What a nanobody needs to hold a DUF5615 domain: a walk through one computational design run

Our target is a bacterial DUF5615 domain-containing protein.

Target sequence: MRVLFDQGTPAPLRHALIGHSVETAFELGWGTLQNGALIAAAEAEGFEVFVTTDKNLKYQQNLAGRRLAVVVLSTTSWPRIRAVTAKVLEAVESAHPGSFIEVSVE

Starting nanobody, the first baseline: EVQLVESGGGLVQAGGSLRLSCVASGITISDRYMAWYRQPPGNERDWVATIGLSATYYADSVKGRFTVSRDNAKNTLYLQMNSLEPEDTATYYCWDRRTKIWGQGTLVTVSS

Backbone model:
Amino acid sequence: MRVLFDQGTPAPLRHALIGHSVETAFELGWGTLQNGALIAAAEAEGFEVFVTTDKNLKYQQNLAGRRLAVVVLSTTSWPRIRAVTAKVLEAVESAHPGSFIEVSVE
Amino acid sequence: EVQLVESGGGLVQAGGSLRLSCVASGITISDRYMAWYRQPPGNERDWVATIGLSATYYADSVKGRFTVSRDNAKNTLYLQMNSLEPEDTATYYCWDRRTKIWGQGTLVTVSS
């Protein structure tokens, strides 16, 4: 799947997402886009999964009916995320159009 | 030819339970990421639940009330729905991500 990382998602995580095409907001020149604008840009460019560390995304309206799937990581800490990259991969693999999956990282 | 056929819908009182079935043919469900969606009358299809290879995921509105499962021997995906509420009234669809095939849906009506 085509996967977009927001600025808060550690870039090294992409190496654990084997079989997926990962791009970051920074690489696309989208580093200053707020979540609403970032989501709109992702859908316009044909991204399928949005990986973010912003837990507040679910309080932003109108994710219903969207094609973009969202995976939320509970921390920005790469060392903590690195310990559970298999869990993140499973969540990305389980993403479906309009899904909102939270991955708890301790 | 890939087909997904949903069944088990019907009229049920609030607080009741139903189990929906999705029988697959033309694919083997045991190694697939599959989902349940629902479309309330006059609204868009909403994601309900996903069954992955090692985990299940649920929309917040159904967590603790709905359980997705599969029976590989019957090539069938299930959605157990407990503590049903009028807001759960919808046509329920199963969906296979790899083929992007939808079933025809089964109507669930929850009366107060």
């Amino acid at each position: 799947m085509r996967v977009l990382f927001d600025q808060g998602t550690p870039a090294p995580l992409r190496h654990a997402l084997i079989g997926h095409s990962v791009e970051t907001a920074f690489e696309l020149g989208w580093g200053t886009l707020q979540n609403g604008a970032l989501i709109a840009a992702a859908e316009a460019e044909g991204f399928e999964v949005f990986v973010t560390t912003d837990k507040n995304l679910k309080y932003q309206q109108n994710l219903a009916g969207r094609r973009l799937a969202v995976v939320v990581l509970s921390t920005t800490s790469w060392p903590r995320i690195r310990a559970v990259t298999a869990k993140v991969l499973e969540a990305v693999e389980s993403a479906h159009p309009g899904s909102f999956i939270e991955v708890s990282v301790e | 030819e890939v087909q997904l056929v949903e069944s088990g819908g019907g009229l049920v009182q609030a607080g009741g339970s139903l189990r929906l079935s999705c029988v697959a043919s033309g694919i083997t469900i045991s190694d697939r990421y599959m989902a349940w969606y629902r479309q309330p009358p006059g609204n868009e299809r909403d994601w309900v639940a996903t069954i992955g290879l090692s985990a299940t995921y649920y929309a917040d509105s159904v967590k603790g009330r709905f359980t997705v499962s599969r029976d590989n021997a019957k090539n069938t995906l299930y959605l157990q729905m407990n503590s049903l509420e009028p807001e759960d009234t919808a046509t329920y669809y199963c969906w296979d991500r790899r083929t992007k095939i939808w079933g025809q849906g089964t109507l669930v009506t929850v009366s107060s």

Every structure and every binding outcome here is computed by a model; none has been measured. Residues are numbered sequentially along each chain shown.

Step 1 makes four substitutions in the binder: Y33M/S54P/Y57F/W95S. In CDR1, Y33 hydrogen-bonds the target's E90 through its side chain, packs against E93 and S94, and reaches H96 through its backbone. In CDR2, S54 bonds E90 through both backbone and side chain, while Y57 packs on S94 and I101. In CDR3, W95 lies against H96 and P97. Together the changes are predicted to weaken binding by a large margin, and the model finds no dependable pose for the variant. Part of the cost may come from trading the broad W95 for a tiny serine, but four changes at once leave that open. The starting design remains the baseline.

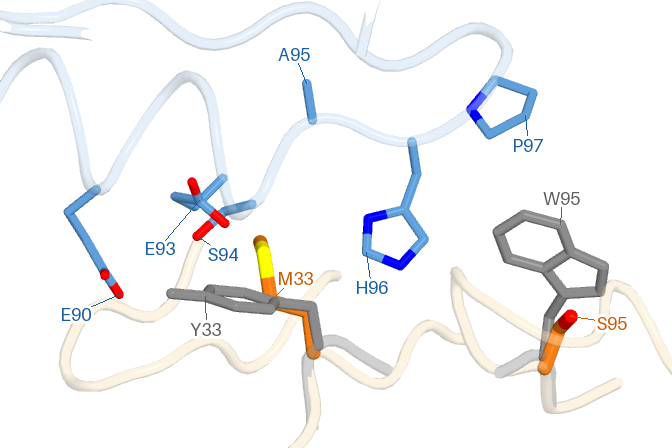
Close-up of Y33M and W95S laid onto the earlier design's pose, near target residues E90, E93, S94, A95, H96 and P97; old side chains are gray, new ones orange and the target's residues blue. The close-ups each come from a single predicted structure, whose polar contacts are dashed; a bond that most other predictions lack is treated as absent in the text.

Step 2 pairs M34V in CDR1 with Y57L in CDR2. M34 makes only slight contact with the target's H96; Y57 packs on S94 and I101. Computed binding goes down steeply, again without a trustworthy pose, and the baseline stands. Leucine is still greasy, so if position 57 is responsible, hydrophobic character alone is probably not enough there. The pairing cannot confirm it.

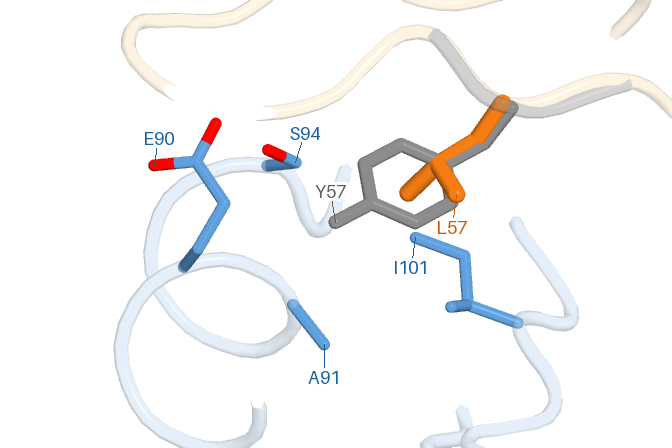
Close-up of Y57L laid onto the earlier design's pose, with target residues E90, A91, S94 and I101.

Step 3 keeps Y57L but joins it to T50R. T50, in CDR2, packs on the target's S94 and H96 and hydrogen-bonds H96; Y57 has the S94 and I101 contacts we have just seen. The modelled interface deteriorates badly, and the predicted placement is too uncertain to read. A long, charged arginine may simply be too big for the spot threonine occupies, though Y57L could account for the loss as well. The baseline does not move.

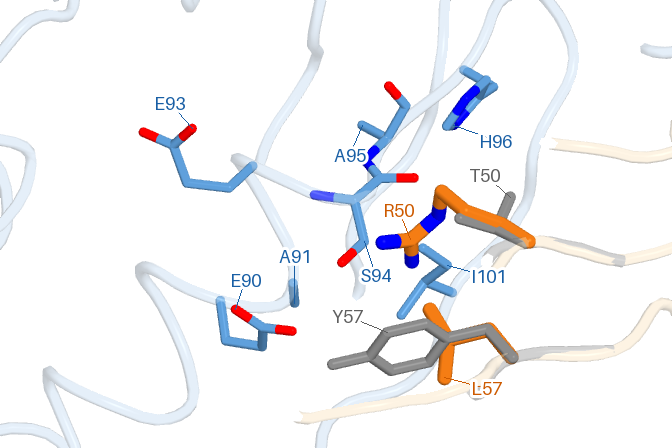
Close-up of T50R and Y57L laid onto the earlier design's pose, with target residues E90, A91, E93, S94, A95, H96 and I101.

Step 4 is Y33D/L53Y. Y33 bonds E90 and H96 on the target and packs on E93 and S94. L53, in CDR2, contributes a backbone hydrogen bond to E90. This pair is predicted to weaken binding greatly, and no reliable arrangement emerges. The likely trouble is charge: aspartate puts a negative group beside two acidic target residues, E90 and E93. What L53Y adds or costs is not separable, and we return to the starting design.

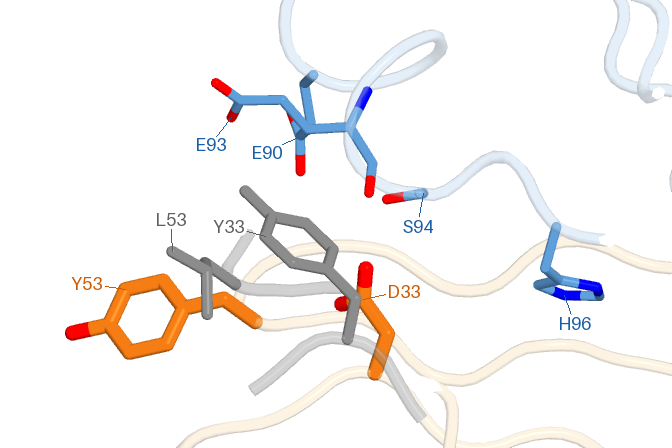
Close-up of Y33D and L53Y, with target residues E90, E93, S94 and H96.

Step 5 combines A35R with Y57F. A35 is a small CDR1 residue packed against the target's H96, and Y57 packs on S94 and I101. Computed binding drops sharply, with no pose firm enough to interpret. Swapping alanine for bulky arginine plausibly crowds the contact with H96. Y57F is a gentler change, removing only a hydroxyl, but its own effect stays hidden. The baseline is unchanged.

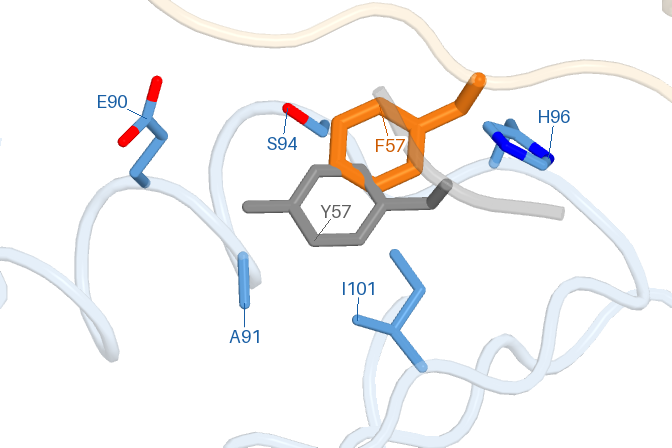
Close-up of Y57F, with target residues E90, A91, S94, H96 and I101.

Step 6 brings four substitutions, A55S/T56A/R97S/T99S. A55 only grazes the target's E90, and neither T56 nor T99 has a steady contact. R97, in CDR3, is busier: it packs on M1 and E93, and its side chain hydrogen-bonds the backbone of E93 and A95. The modelled interface deteriorates by a wide margin, and the model cannot place the variant securely. The suspicion falls on R97S, since serine is short and uncharged where arginine is long and positive, but the set was tested only as a group. It is not carried forward.

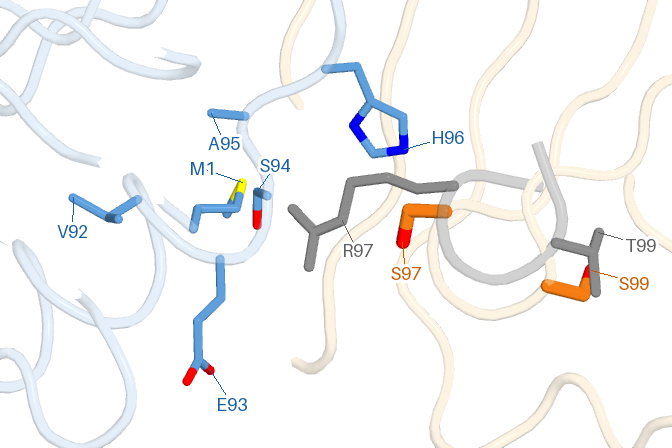
Close-up of R97S and T99S, with target residues M1, V92, E93, S94, A95 and H96.

Step 7 is S54R/W95L. S54 bonds the target's E90 through backbone and side chain; W95 packs on H96 and P97. The result is a large predicted loss of binding and no settled pose. A positive arginine ought to suit acidic E90, so losing tryptophan's wide aromatic surface may be the heavier cost. That is a guess, because the two changes arrive together. The baseline holds.

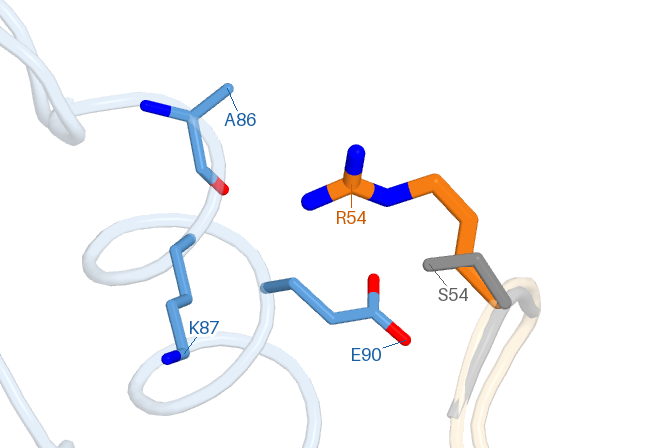
Close-up of S54R laid onto the earlier design's pose, with target residues A86, K87 and E90.

Step 8 tries L53Y again, now with Y57S. L53 supplies its backbone hydrogen bond to the target's E90, and Y57 its packing on S94 and I101. Computed binding goes down heavily, and the variant has no pose we can lean on. Serine is too small to replace tyrosine's packing, which may explain part of the drop. L53Y has now appeared in two losing pairs, but never alone. We stay with the starting design.

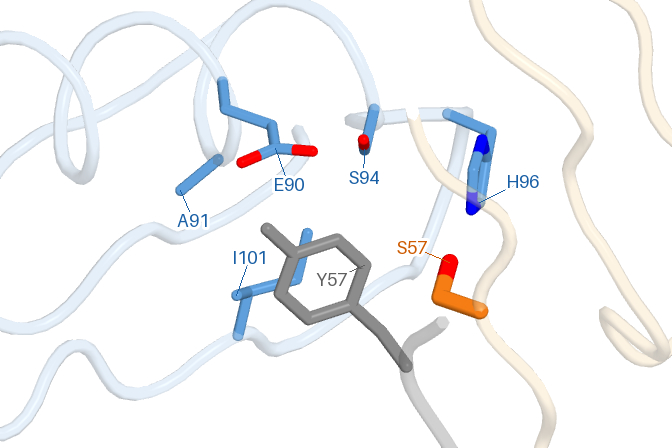
Close-up of Y57S, with target residues E90, A91, S94, H96 and I101.

Step 9 changes two CDR3 neighbors, W95Q/R97L. W95 packs on the target's H96 and P97; R97 packs on M1 and E93 and bonds the backbone of E93 and A95. The pair is predicted to weaken binding strongly, leaving the interface unresolved. Leucine has some bulk but no charge and no hydrogen-bonding group, so it cannot do what R97 does. Glutamine in place of tryptophan may hurt too. The baseline is kept.

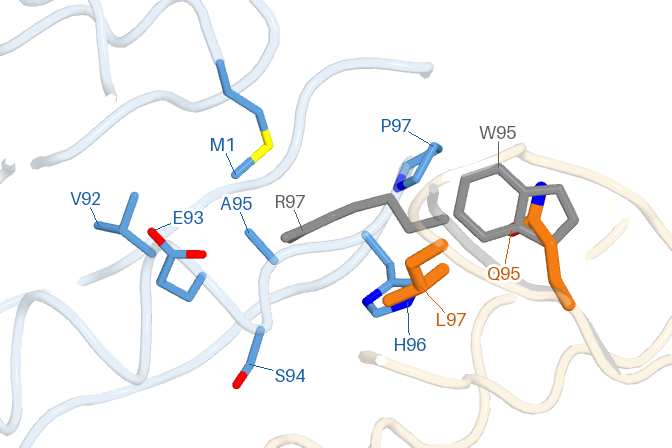
Close-up of R97L and W95Q laid onto the earlier design's pose, with target residues M1, V92, E93, S94, A95, H96 and P97.

Step 10 is A55V/Y57N, both in CDR2. A55 lightly touches the target's E90, while Y57 packs on S94 and I101. The modelled interface gets much worse, and its geometry cannot be trusted. Asparagine is smaller and more polar than tyrosine, a poor substitute for packing beside I101. Whether A55V matters is not shown. Nothing is carried forward.

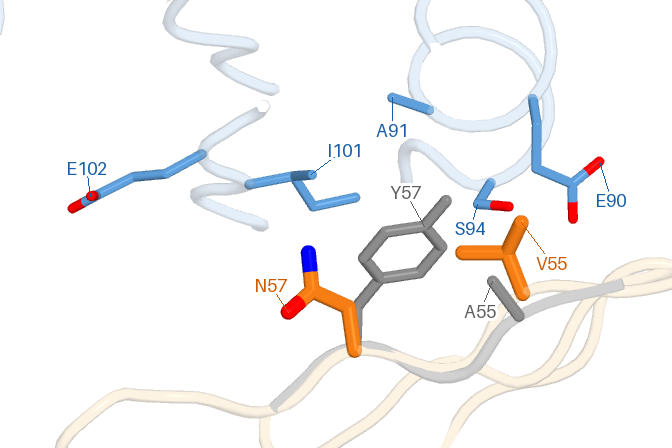
Close-up of Y57N and A55V laid onto the earlier design's pose, with target residues E90, A91, S94, I101 and E102.

Step 11 joins A55S to R97G. A55 has its faint contact with the target's E90; R97 has its packing on M1 and E93 and its side-chain bonds to the backbone of E93 and A95. Computed binding falls a long way, and once more there is no dependable pose. Glycine has no side chain with which to keep any of R97's contacts, so it is the likelier culprit, although A55S is not cleared. The starting design is still the baseline.

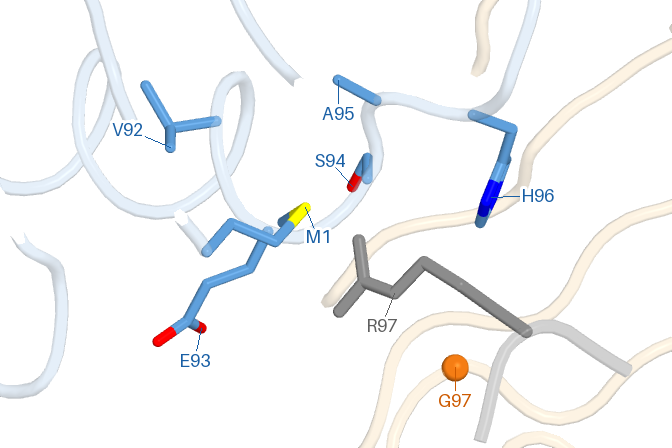
Close-up of R97G, with target residues M1, V92, E93, S94, A95 and H96.

Step 12 is T50I/T99A. T50 packs on the target's S94 and H96 and hydrogen-bonds H96; T99, in CDR3, has no steady contact. This pair is predicted to strengthen binding, and it becomes the new baseline. I50 keeps the packing on S94 and H96 but gives up the hydrogen bond. Elsewhere, the binder's E44 and D46 now pack on A64, and R45 forms a backbone-to-backbone hydrogen bond with G65. In exchange, L53 loses its bond to E90 and W95 its packing on P97. Isoleucine's greasier side chain may suit this packed spot better than threonine, but T99A came along and shares any credit.

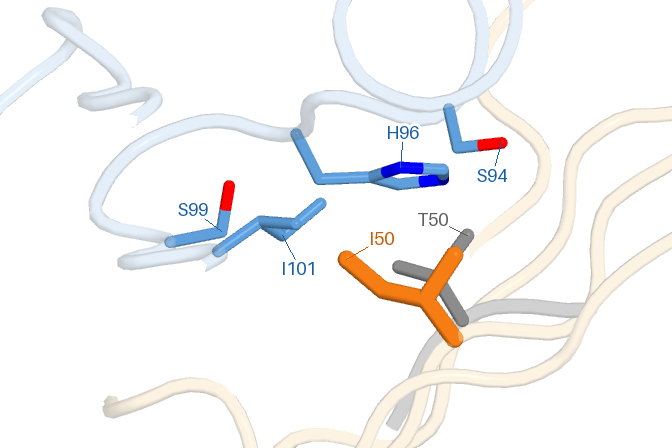
Close-up of T50I, with target residues S94, H96, S99 and I101.

Step 13 builds on that with L53F/A55Y. In the new baseline L53 hardly meets the target's E90, whereas A55 packs on E90 and bonds it through its backbone. The modelled interface improves, and both substitutions are carried forward. F53 now makes a backbone hydrogen bond to E90. Y55 retains A55's backbone bond and packs on K87 as well as E90. The larger tyrosine probably helps by covering more of the target, though the two changes are not tested apart.

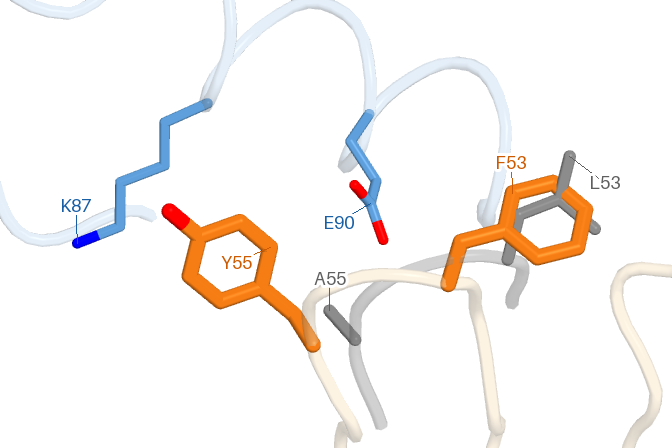
Close-up of A55Y and L53F, with target residues K87 and E90.

Step 14 makes four substitutions, Y33N/M34T/S54R/R97Y. In this baseline Y33 hydrogen-bonds the target's E93 through its side chain, packs on E93 and S94, and bonds H96 through its backbone. M34 barely reaches H96. S54 bonds E90 twice, and R97 packs on M1 and H96 while bonding the backbone of E93 and A95. Computed binding plunges, and the model offers no convincing pose. Tyrosine at 97 brings size and a ring but not arginine's positive charge near E93, one plausible reason among four changes. The step 13 design remains the baseline.

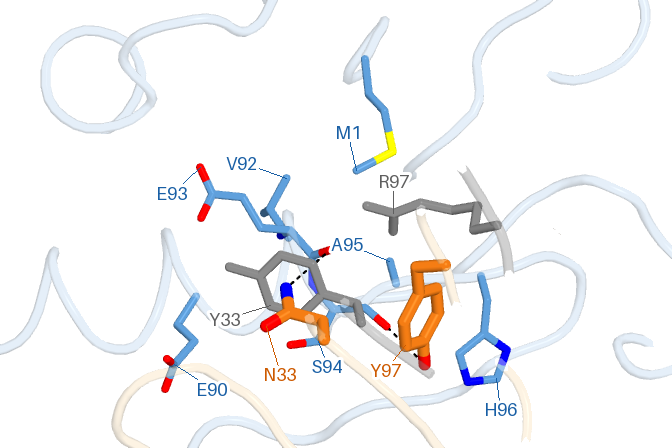
Close-up of R97Y and Y33N, with target residues M1, E90, V92, E93, S94, A95 and H96.

Step 15 also makes four: Y33Q/A35P/F53L/S54A. Y33 has the contacts just described, with E93, S94 and H96 on the target. A35 packs on H96, F53 gives a backbone bond to E90, and S54 bonds E90 through backbone and side chain. The set is predicted to strengthen binding, so it becomes the baseline. Q33 still packs on E93 and S94 but makes neither of tyrosine's hydrogen bonds. P35 packs on H96, L53 keeps the backbone bond to E90, and A54 keeps only the backbone one. Y37 also loses packing on H96, and R97 on M1. With fewer contacts and a better prediction, the contacts do not explain the gain.

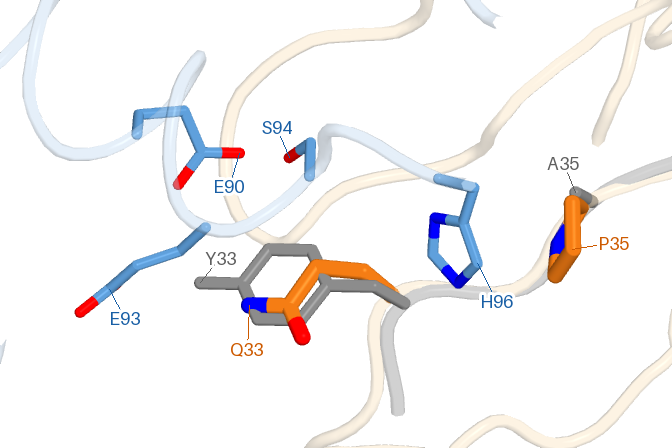
Close-up of Y33Q and A35P, with target residues E90, E93, S94 and H96.

Step 16 is I50F/R97P. I50 packs on the target's S94 and H96; R97 bonds the backbone of E93 and A95 and packs on H96. The pair is predicted to weaken binding severely, with no clear placement. Proline lacks R97's charge and its hydrogen-bonding side chain, which may be enough to hurt. Phenylalanine may also be too large at position 50. The baseline stays at step 15.

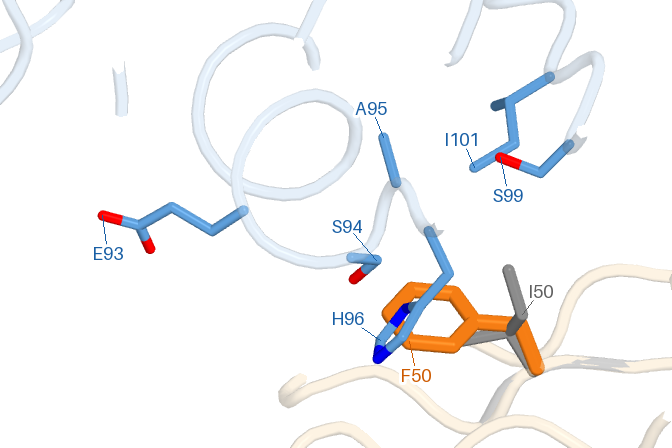
Close-up of I50F laid onto the earlier design's pose, with target residues E93, S94, A95, H96, S99 and I101.

Step 17 is Q33Y/R97G, which puts the original tyrosine back at 33. Q33 packs on the target's E93 and S94, and R97 bonds the backbone of E93 and A95 and packs on H96. Computed binding goes down by a large amount, but this time there is a pose to read. Y33 packs on E90, E93 and S94, with a side-chain bond to E93 and a backbone bond to H96. G97 touches nothing steadily, and W47 loses its packing on G98. Since Y33 gains contacts, the empty place at 97 looks like the likelier cause. The substitutions are dropped.

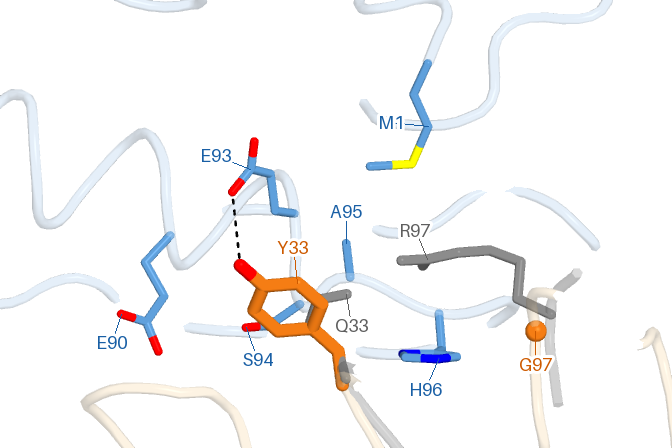
Close-up of Q33Y and R97G, with target residues M1, E90, E93, S94, A95 and H96.

Step 18 is L53I/R97Y. L53 holds the target's E90 through its backbone, and R97 makes its bonds to the backbone of E93 and A95 and packs on H96. The modelled interface deteriorates greatly, and no firm pose results. L53I is a mild change in shape, so the loss of arginine's charge is again the more likely problem, without being proven. The baseline is untouched.

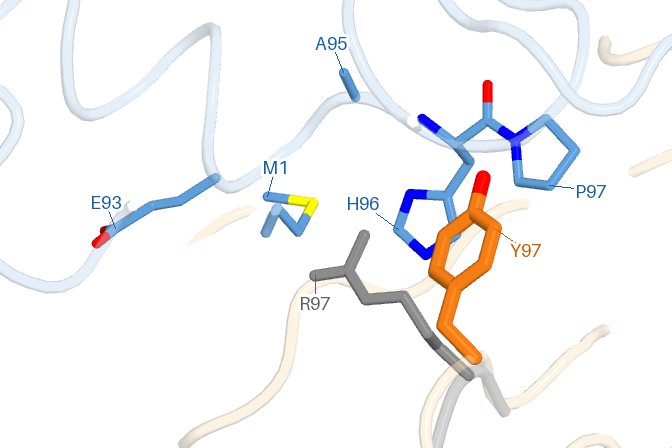
Close-up of R97Y laid onto the earlier design's pose, with target residues M1, E93, A95, H96 and P97.

Step 19 is P35A/Y57G. P35 packs on the target's H96, and Y57 on S94 and I101. Computed binding sinks far below the baseline, with the pose left undetermined. Glycine removes tyrosine's entire side chain, and its packing with it, which probably matters. P35A restores the starting residue, yet its share of the loss is unknown.

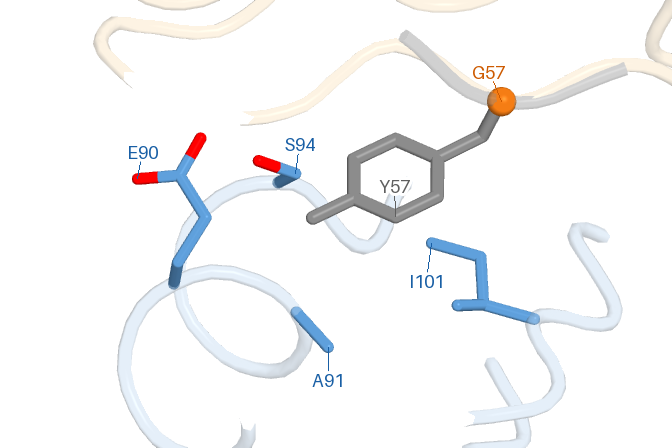
Close-up of Y57G laid onto the earlier design's pose, with target residues E90, A91, S94 and I101.

That closes the run, and the best design overall is the one from step 15. It differs from the start by Y33Q/A35P/T50I/S54A/A55Y/T99A, with leucine back at 53, and its predicted binding is far better than the starting design's.

Final nanobody: EVQLVESGGGLVQAGGSLRLSCVASGITISDRQMPWYRQPPGNERDWVAIIGLAYTYYADSVKGRFTVSRDNAKNTLYLQMNSLEPEDTATYYCWDRRAKIWGQGTLVTVSS

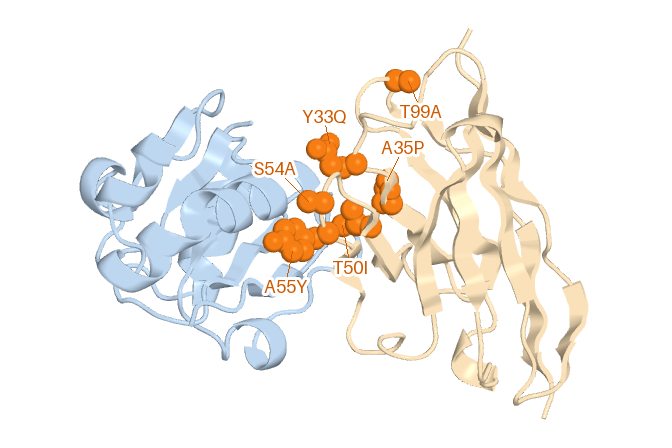
The whole final complex, with the target in pale blue, the binder in pale orange, and the side chains that differ from the start as orange spheres.

So what does this target want from a binder? The predictions favor keeping arginine at 97, where a long, positive side chain can bond the backbone of the target's E93 and A95. Serine, leucine, glycine, tyrosine and proline all sit in losing designs. They favor tyrosine at 57, packed on S94 and I101: phenylalanine, leucine, serine, asparagine and glycine all lose in company. Tryptophan at 95, against H96, also looks worth keeping, since serine, leucine and glutamine fare no better. Each of these changes had partners, so the evidence is consistent rather than isolated.

At 50, the predictions favor a medium-sized, greasy isoleucine over arginine or phenylalanine. At 35, a compact residue such as proline suits the contact with H96, and arginine is best avoided. At 55, tyrosine can cover K87 and E90. At 53 and 54, what persists is backbone bonding to E90, and leucine followed by alanine is enough to keep it. At 33, neutral glutamine is acceptable beside E90 and E93, while a negative charge there looks unwise. The framework also helps through W47 on G98, S99 and F100, and through D60's salt bridge with K58. Those two were never varied, so the sensible course is to leave them alone and, next time, to change one residue at a time.